User: The target is a polymorphic toxin type 50 domain-containing protein from Lactobacillus.

Target sequence: MKTGKFDWNELNAEQYNKHVKGTPEFDNYAKGRKRPVSELIISPVETQALIDKYGKKRQNTDKQKVLFNHNSYIGLWADINGNYYPTKQGRIGYSKRGCHVTPQKPDYLK

Starting minibinder: GEEEEEEEEEEATEAQRRENRAVFEYVVNGGSSPADEEFFKSAPPRTRKVVKRLAEHARKNPEYRRRLRRIIREQQ

Computed backbone of the complex, before any changes:
Amino acid sequence: MKTGKFDWNELNAEQYNKHVKGTPEFDNYAKGRKRPVSELIISPVETQALIDKYGKKRQNTDKQKVLFNHNSYIGLWADINGNYYPTKQGRIGYSKRGCHVTPQKPDYLK
Amino acid sequence: GEEEEEEEEEEATEAQRRENRAVFEYVVNGGSSPADEEFFKSAPPRTRKVVKRLAEHARKNPEYRRRLRRIIREQQ
Repeated sequence: MKTGKFDWNELNAEQYNKHVKGTPEFDNYAKGRKRPVSELIISPVETQALIDKYGKKRQNTDKQKVLFNHNSYIGLWADINGNYYPTKQGRIGYSKRGCHVTPQKPDYLK
Repeated sequence: GEEEEEEEEEEATEAQRRENRAVFEYVVNGGSSPADEEFFKSAPPRTRKVVKRLAEHARKNPEYRRRLRRIIREQQ
């Protein structure tokens, strides 16, 4: 018997899809934002691996964020003008329904 | 040796910067040189995916290409 209880470090599929170009979730999310949506280029399995590697266990505070630097590209960070820039940096965002990864502004633009 | 750990970290960071530069050079030049072709063929799948997405955007957006050229120049 499996439980329905979520793990804080479990990837939330809907939040992941909000950052995957070509999905309905991405399109709906983009409509409601003033800033262009940054785009993940990695699969759910690859995304979960990043969460497993960089995520925190035993942190029960929802809305917590964890910044990380990875060795390979994870996505395209979008600036306010809609220009996309490749990034190896990300942010894990936690909520009551699990977590997701958002591309972070790359250091070469800072 | 404790200096070896710092040198390894600097080399990894340098490798990451070199990859970023190669991507931007490819995208700005449209993949036209033999060096660009060799880079693309040898690149990891994630890097090839990035290059294809950015090249498409750069083809349509001269301002974006100009900004990438500035980034390349400032990284010297």

Expert: All structures and outcomes here are computed, with no affinity measurements behind them.

User: With the starting design as the reference, how does replacing H with V at binder position 57 affect complex formation?

Expert: Complex formation is predicted to be disfavoured. H57, in the binder's third helix, hydrogen-bonds to target N83. Valine is shorter, has no polar group and makes no lasting contact, which probably explains the loss.

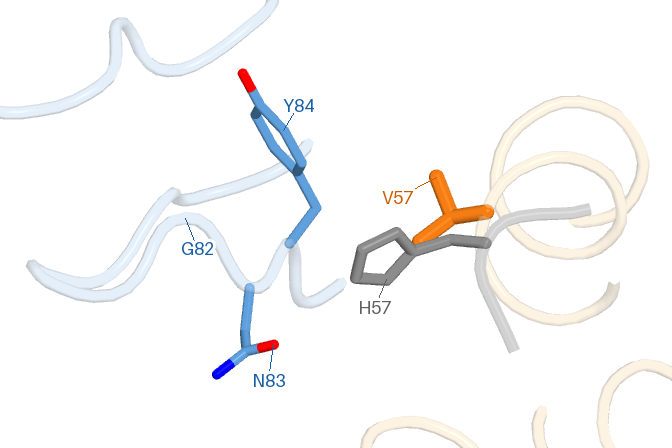
H to V at position 57 beside target G82, N83 and Y84, with the old side chain gray, the new one orange and target residues blue. Here and below, any dashes link polar atoms that lie close in one sampled model; the description keeps to bonds found in a majority of the models.

User: Assume R to L at position 53, in the same helix. Is binding predicted to drop?

Expert: Yes, it's predicted to drop sharply. R53 forms a salt bridge with target E39 and lies against target L76. Leucine keeps only the L76 contact. Packing also shifts elsewhere, but the missing charge pair is the likeliest cause.

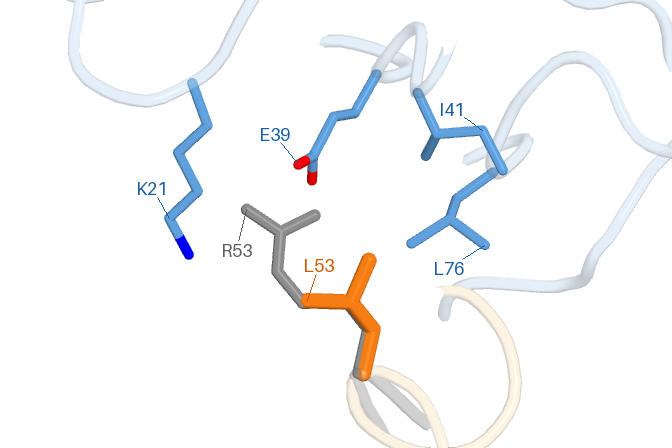
R to L at position 53, with target K21, E39, I41 and L76.

User: Does E to D at position 19, in the first helix, compromise recognition of the target?

Expert: Yes, predicted recognition is badly compromised. E19 rests on target Y73 and forms a salt bridge with target K88. The shorter aspartate keeps the bridge but trades the Y73 packing for a hydrogen bond from its backbone. Charge alone appears insufficient.

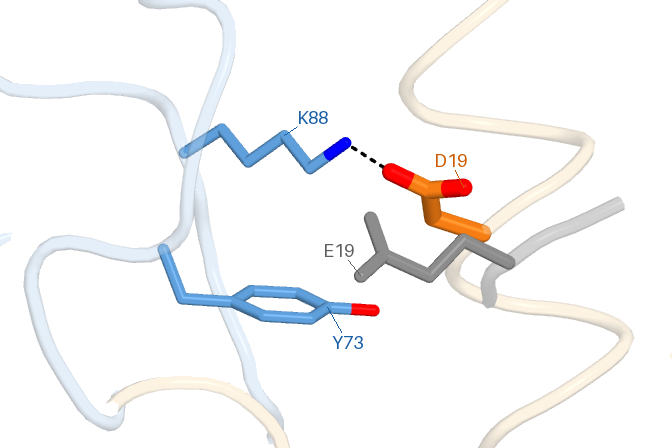
E to D at position 19, with target Y73 and K88.

User: Does I to V at position 71, in the fourth helix, leave binding intact?

Expert: No, it's predicted to impair binding. I71 nestles against target Y85, Y108 and L109, whereas valine, one carbon smaller, only grazes L109. This hydrophobic patch seems to need isoleucine's reach.

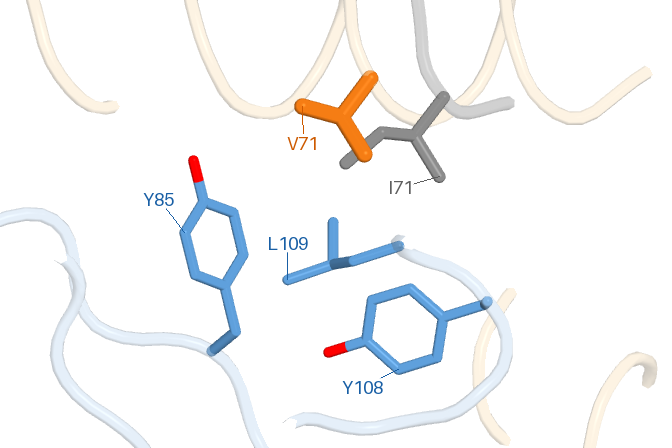
I to V at position 71, with target Y85, Y108 and L109.

User: Would R to A at position 46, in the third helix, tighten or loosen the grip?

Expert: It's predicted to tighten it, and this variant becomes the reference. The arginine touches target I42, forms a salt bridge with target E46, and hydrogen-bonds to target S72 and the Y73 backbone. Alanine gives all that up and simply sits against Y73. The contacts don't explain the gain, though pinning down a long, flexible side chain may cost more than its bonds return.

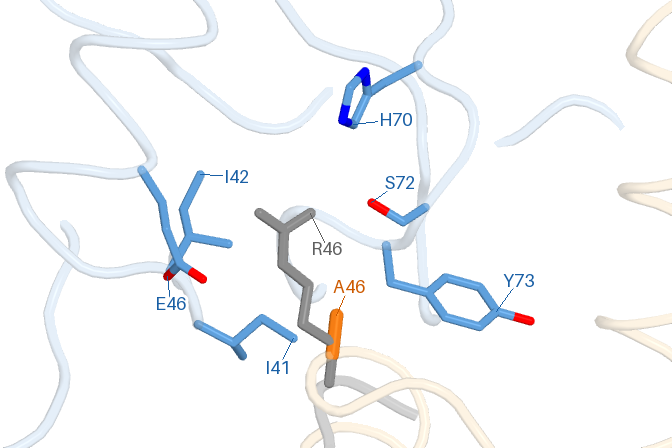
R to A at binder position 46, with target I41, I42, E46, H70, S72 and Y73.

User: On this reference, what does R to A at position 53 do to complex formation?

Expert: Complex formation is predicted to be strongly disfavoured. R53 pairs with target E39 and leans on L76, despite lying near the like charge of target K21. Alanine only brushes L76, the binder shifts, and its Q16 loses touch with target H70 and K88. As with leucine, the salt bridge is gone, suggesting that it anchors this helix.

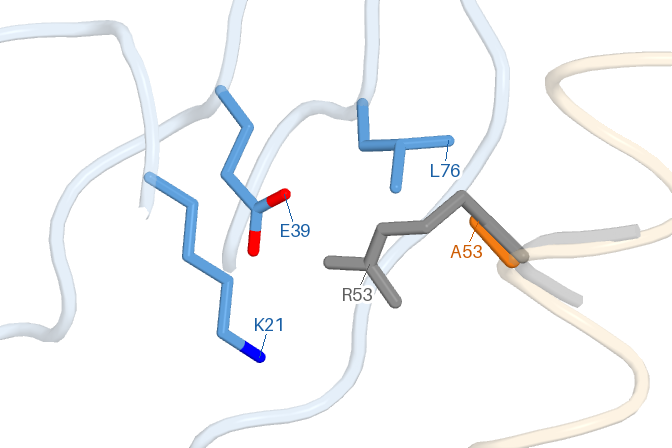
R to A at position 53, with target K21, E39 and L76.

User: Suppose E to D at position 19 is introduced again, now alongside A46. Does predicted binding fall?

Expert: Yes, it's predicted to fall, though less steeply than before. Aspartate again keeps the salt bridge to target K88 and loses the packing on Y73. Both backgrounds suggest that glutamate's extra methylene matters.

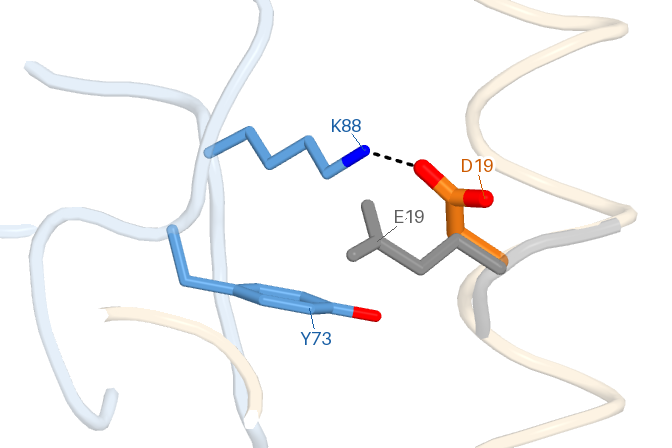
E to D at position 19 in the A46 background, with target Y73 and K88.

User: Is recognition compromised by E to F at position 19?

Expert: Yes, it's predicted to suffer severely. Phenylalanine cannot replace glutamate's charge pairing with target K88, and its ring may be too bulky beside Y73. This variant has no reliably predicted binding position, so its contacts are unknown and those reasons are tentative.

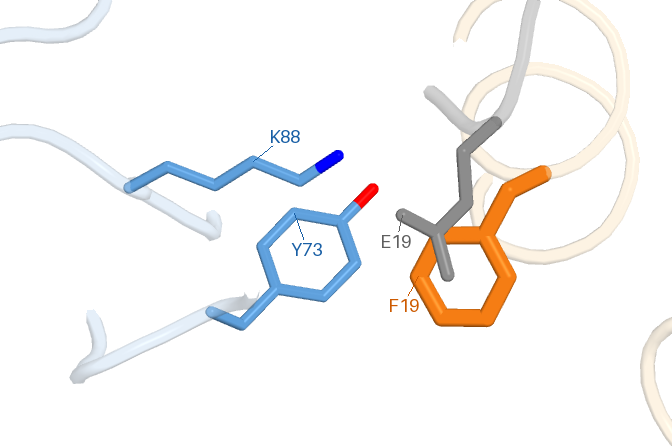
E to F at position 19, with the variant laid onto the reference's pose beside target Y73 and K88.

User: Does binding stay intact with N to F at neighbouring position 20?

Expert: No, predicted binding is greatly impaired. N20 hydrogen-bonds to target Y73 and touches target Y108. Phenylalanine keeps only the Y108 contact, and the binder moves, its V23 leaving Y73 and its Q16 leaving H70 and K88. New contacts elsewhere don't compensate. A compact polar residue probably fits better between these tyrosines.

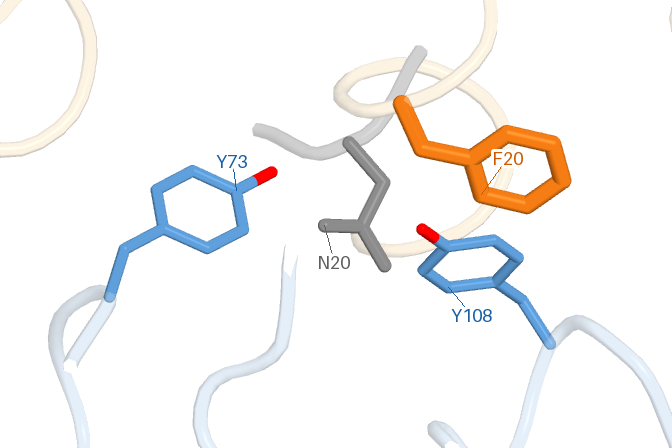
N to F at position 20, with target Y73 and Y108.

User: Would the grip be tighter or looser with Q to S at position 16, in the first helix?

Expert: Tighter, by prediction, so S16 joins A46 in the reference. Q16 hydrogen-bonds to target N69 and the H70 backbone and lies against K88. Serine instead hydrogen-bonds to K88, while binder V50 and L54 gain packing on target L76 and Y84, respectively. The smaller residue may let the binder settle more snugly.

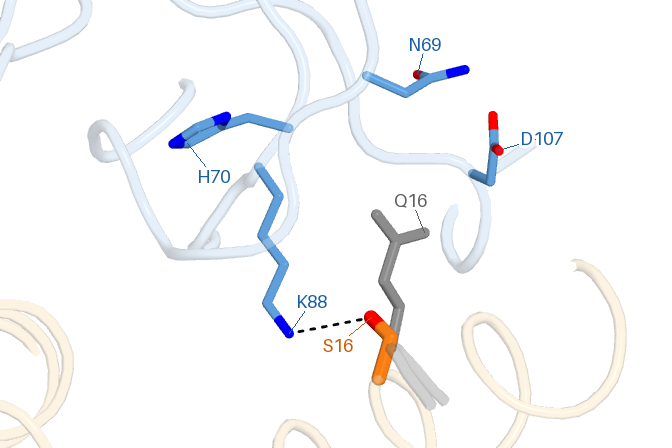
Q to S at position 16, with target N69, H70, K88 and D107.

User: What is the effect of L to M at position 68, in the fourth helix, on complex formation?

Expert: Complex formation is predicted to be about the same, so L68 stays. Both side chains lie against target Y85, which seems to accept either hydrophobic partner. Elsewhere, binder I71 gains contact with target L109, and binder H57 loses its bond to N83.

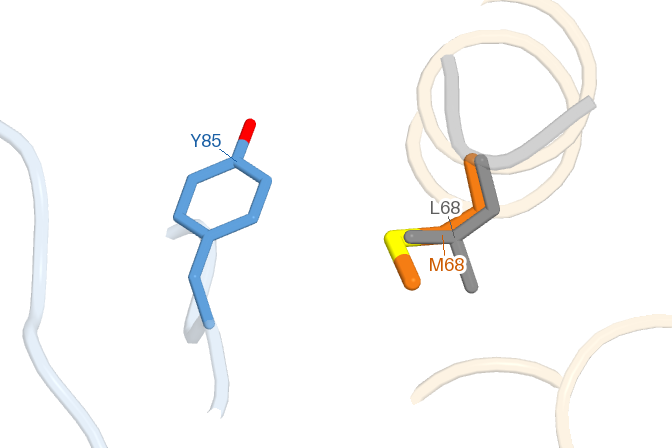
L to M at position 68, with target Y85.

User: Assume Y to Q at position 64, also in the fourth helix. Is binding predicted to drop?

Expert: No, it's predicted to rise, and Q64 is carried into the reference. Y64 covers target N83, Y84 and Y85 and hydrogen-bonds to the Y84 backbone. Glutamine keeps all but the Y85 contact and adds a bond from its own backbone to N83. Binder N61 now bonds to N83 too, H57 switches from N83 to target E39, and N20 gains a backbone bond to Y73. The slimmer side chain plausibly makes room for this network.

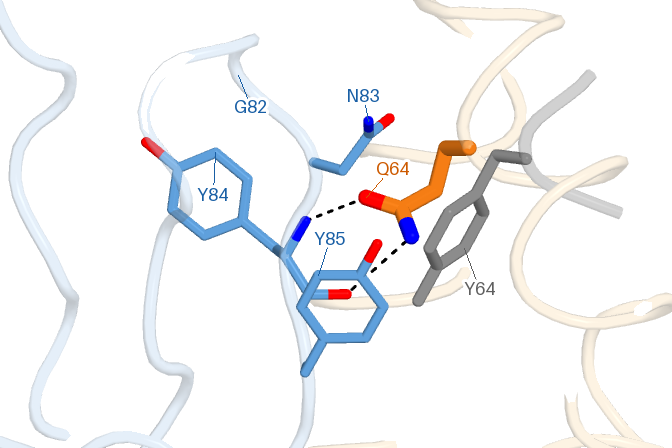
Y to Q at position 64, with target G82, N83, Y84 and Y85.

User: Does Q to E at position 64 compromise recognition?

Expert: Yes, recognition is predicted to weaken. Glutamate keeps the packing on target N83 and Y84 and the bond to the Y84 backbone. However, its own backbone no longer bonds to N83, and binder R67 leaves Y85. Since the shapes are so similar, a charge with no positive partner is the likely problem.

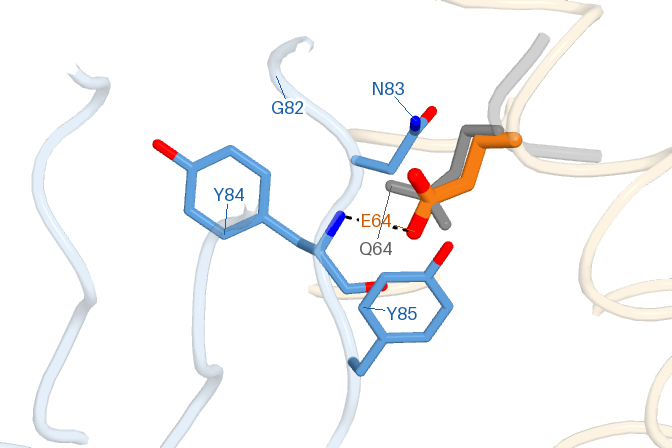
Q to E at position 64, with target G82, N83, Y84 and Y85.

User: Does H to K at position 57 leave binding intact?

Expert: Yes, predicted binding is essentially untouched, and the reference keeps histidine. H57 hydrogen-bonds to target E39 and rests on Y84. Lysine forms a salt bridge with E39 and touches both L76 and Y84, while binder Q64 loses its backbone bond to N83. Taken with the earlier valine, this suggests the position needs reach and a polar tip.

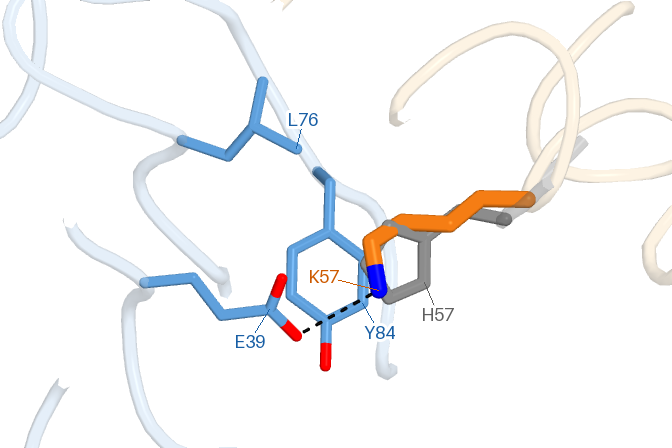
H to K at position 57, with target E39, L76 and Y84.

User: Would E to A at position 38, in the second helix, tighten or loosen the grip?

Expert: Neither, according to the prediction, so E38 stays. Neither side chain makes lasting contact with the target, which is consistent with the lack of effect.

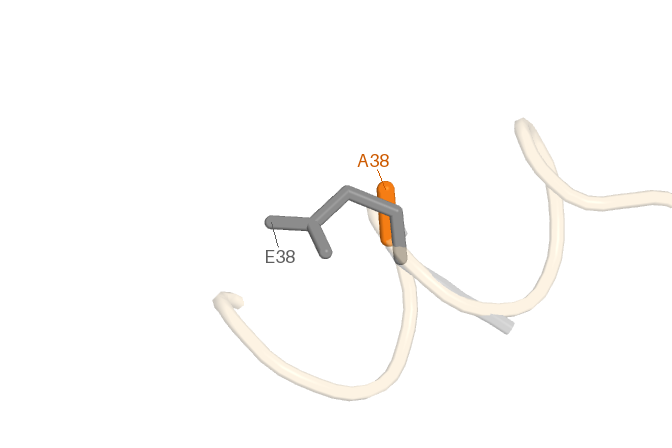
E to A at position 38, with no target residue close enough to be drawn.

User: How does K to L at position 49, in the third helix, affect complex formation?

Expert: It's predicted to leave complex formation about level, and K49 remains. Lysine and leucine both lie against target I41, so lysine's carbon chain probably matters more here than its charge.

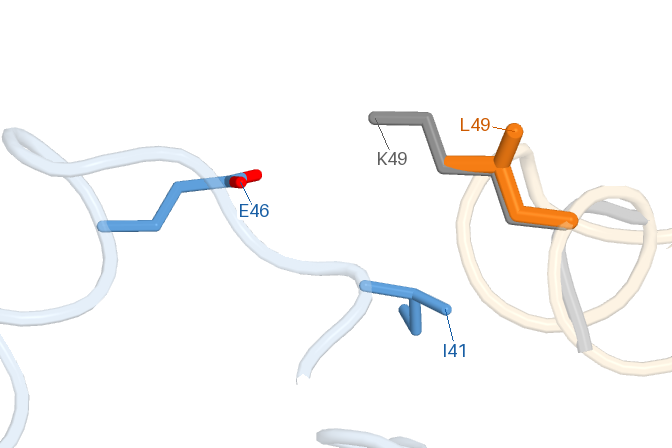
K to L at position 49, with target I41 and E46.

User: Which design is best overall?

Expert: The one combining R to A at position 46, Q to S at position 16 and Y to Q at position 64. It is predicted to bind far better than the start, with a confidently modelled interface.

Final sequence: GEEEEEEEEEEATEASRRENRAVFEYVVNGGSSPADEEFFKSAPPATRKVVKRLAEHARKNPEQRRRLRRIIREQQ

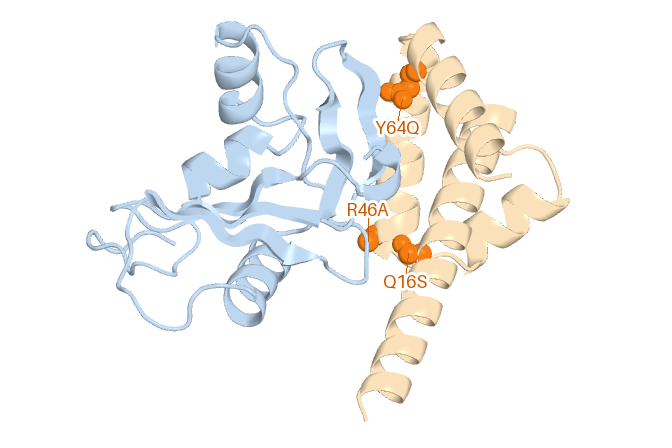
The whole final complex, with the target pale blue, the binder pale orange and side chains that differ from the start as orange spheres.

User: What does this target want from a binder?

Expert: The predictions favour glutamate at binder position 19, reaching both target Y73 and K88, compact polar asparagine at 20, and arginine at 53 facing target E39. Isoleucine at 71 suits the patch of target Y85, Y108 and L109. Binder V23, F24, T47, V50 and L54 supply further packing, though no variant tests them.

They also favour small residues at binder positions 16 and 46, neutral glutamine at 64, and histidine or lysine at 57. Positions 49 and 68 tolerate leucine and methionine, respectively, and 38 tolerates alanine. They argue against shortening the side chain at 19 or 71, phenylalanine at 19 or 20, removing the charge at 53, valine at 57 and a negative charge at 64.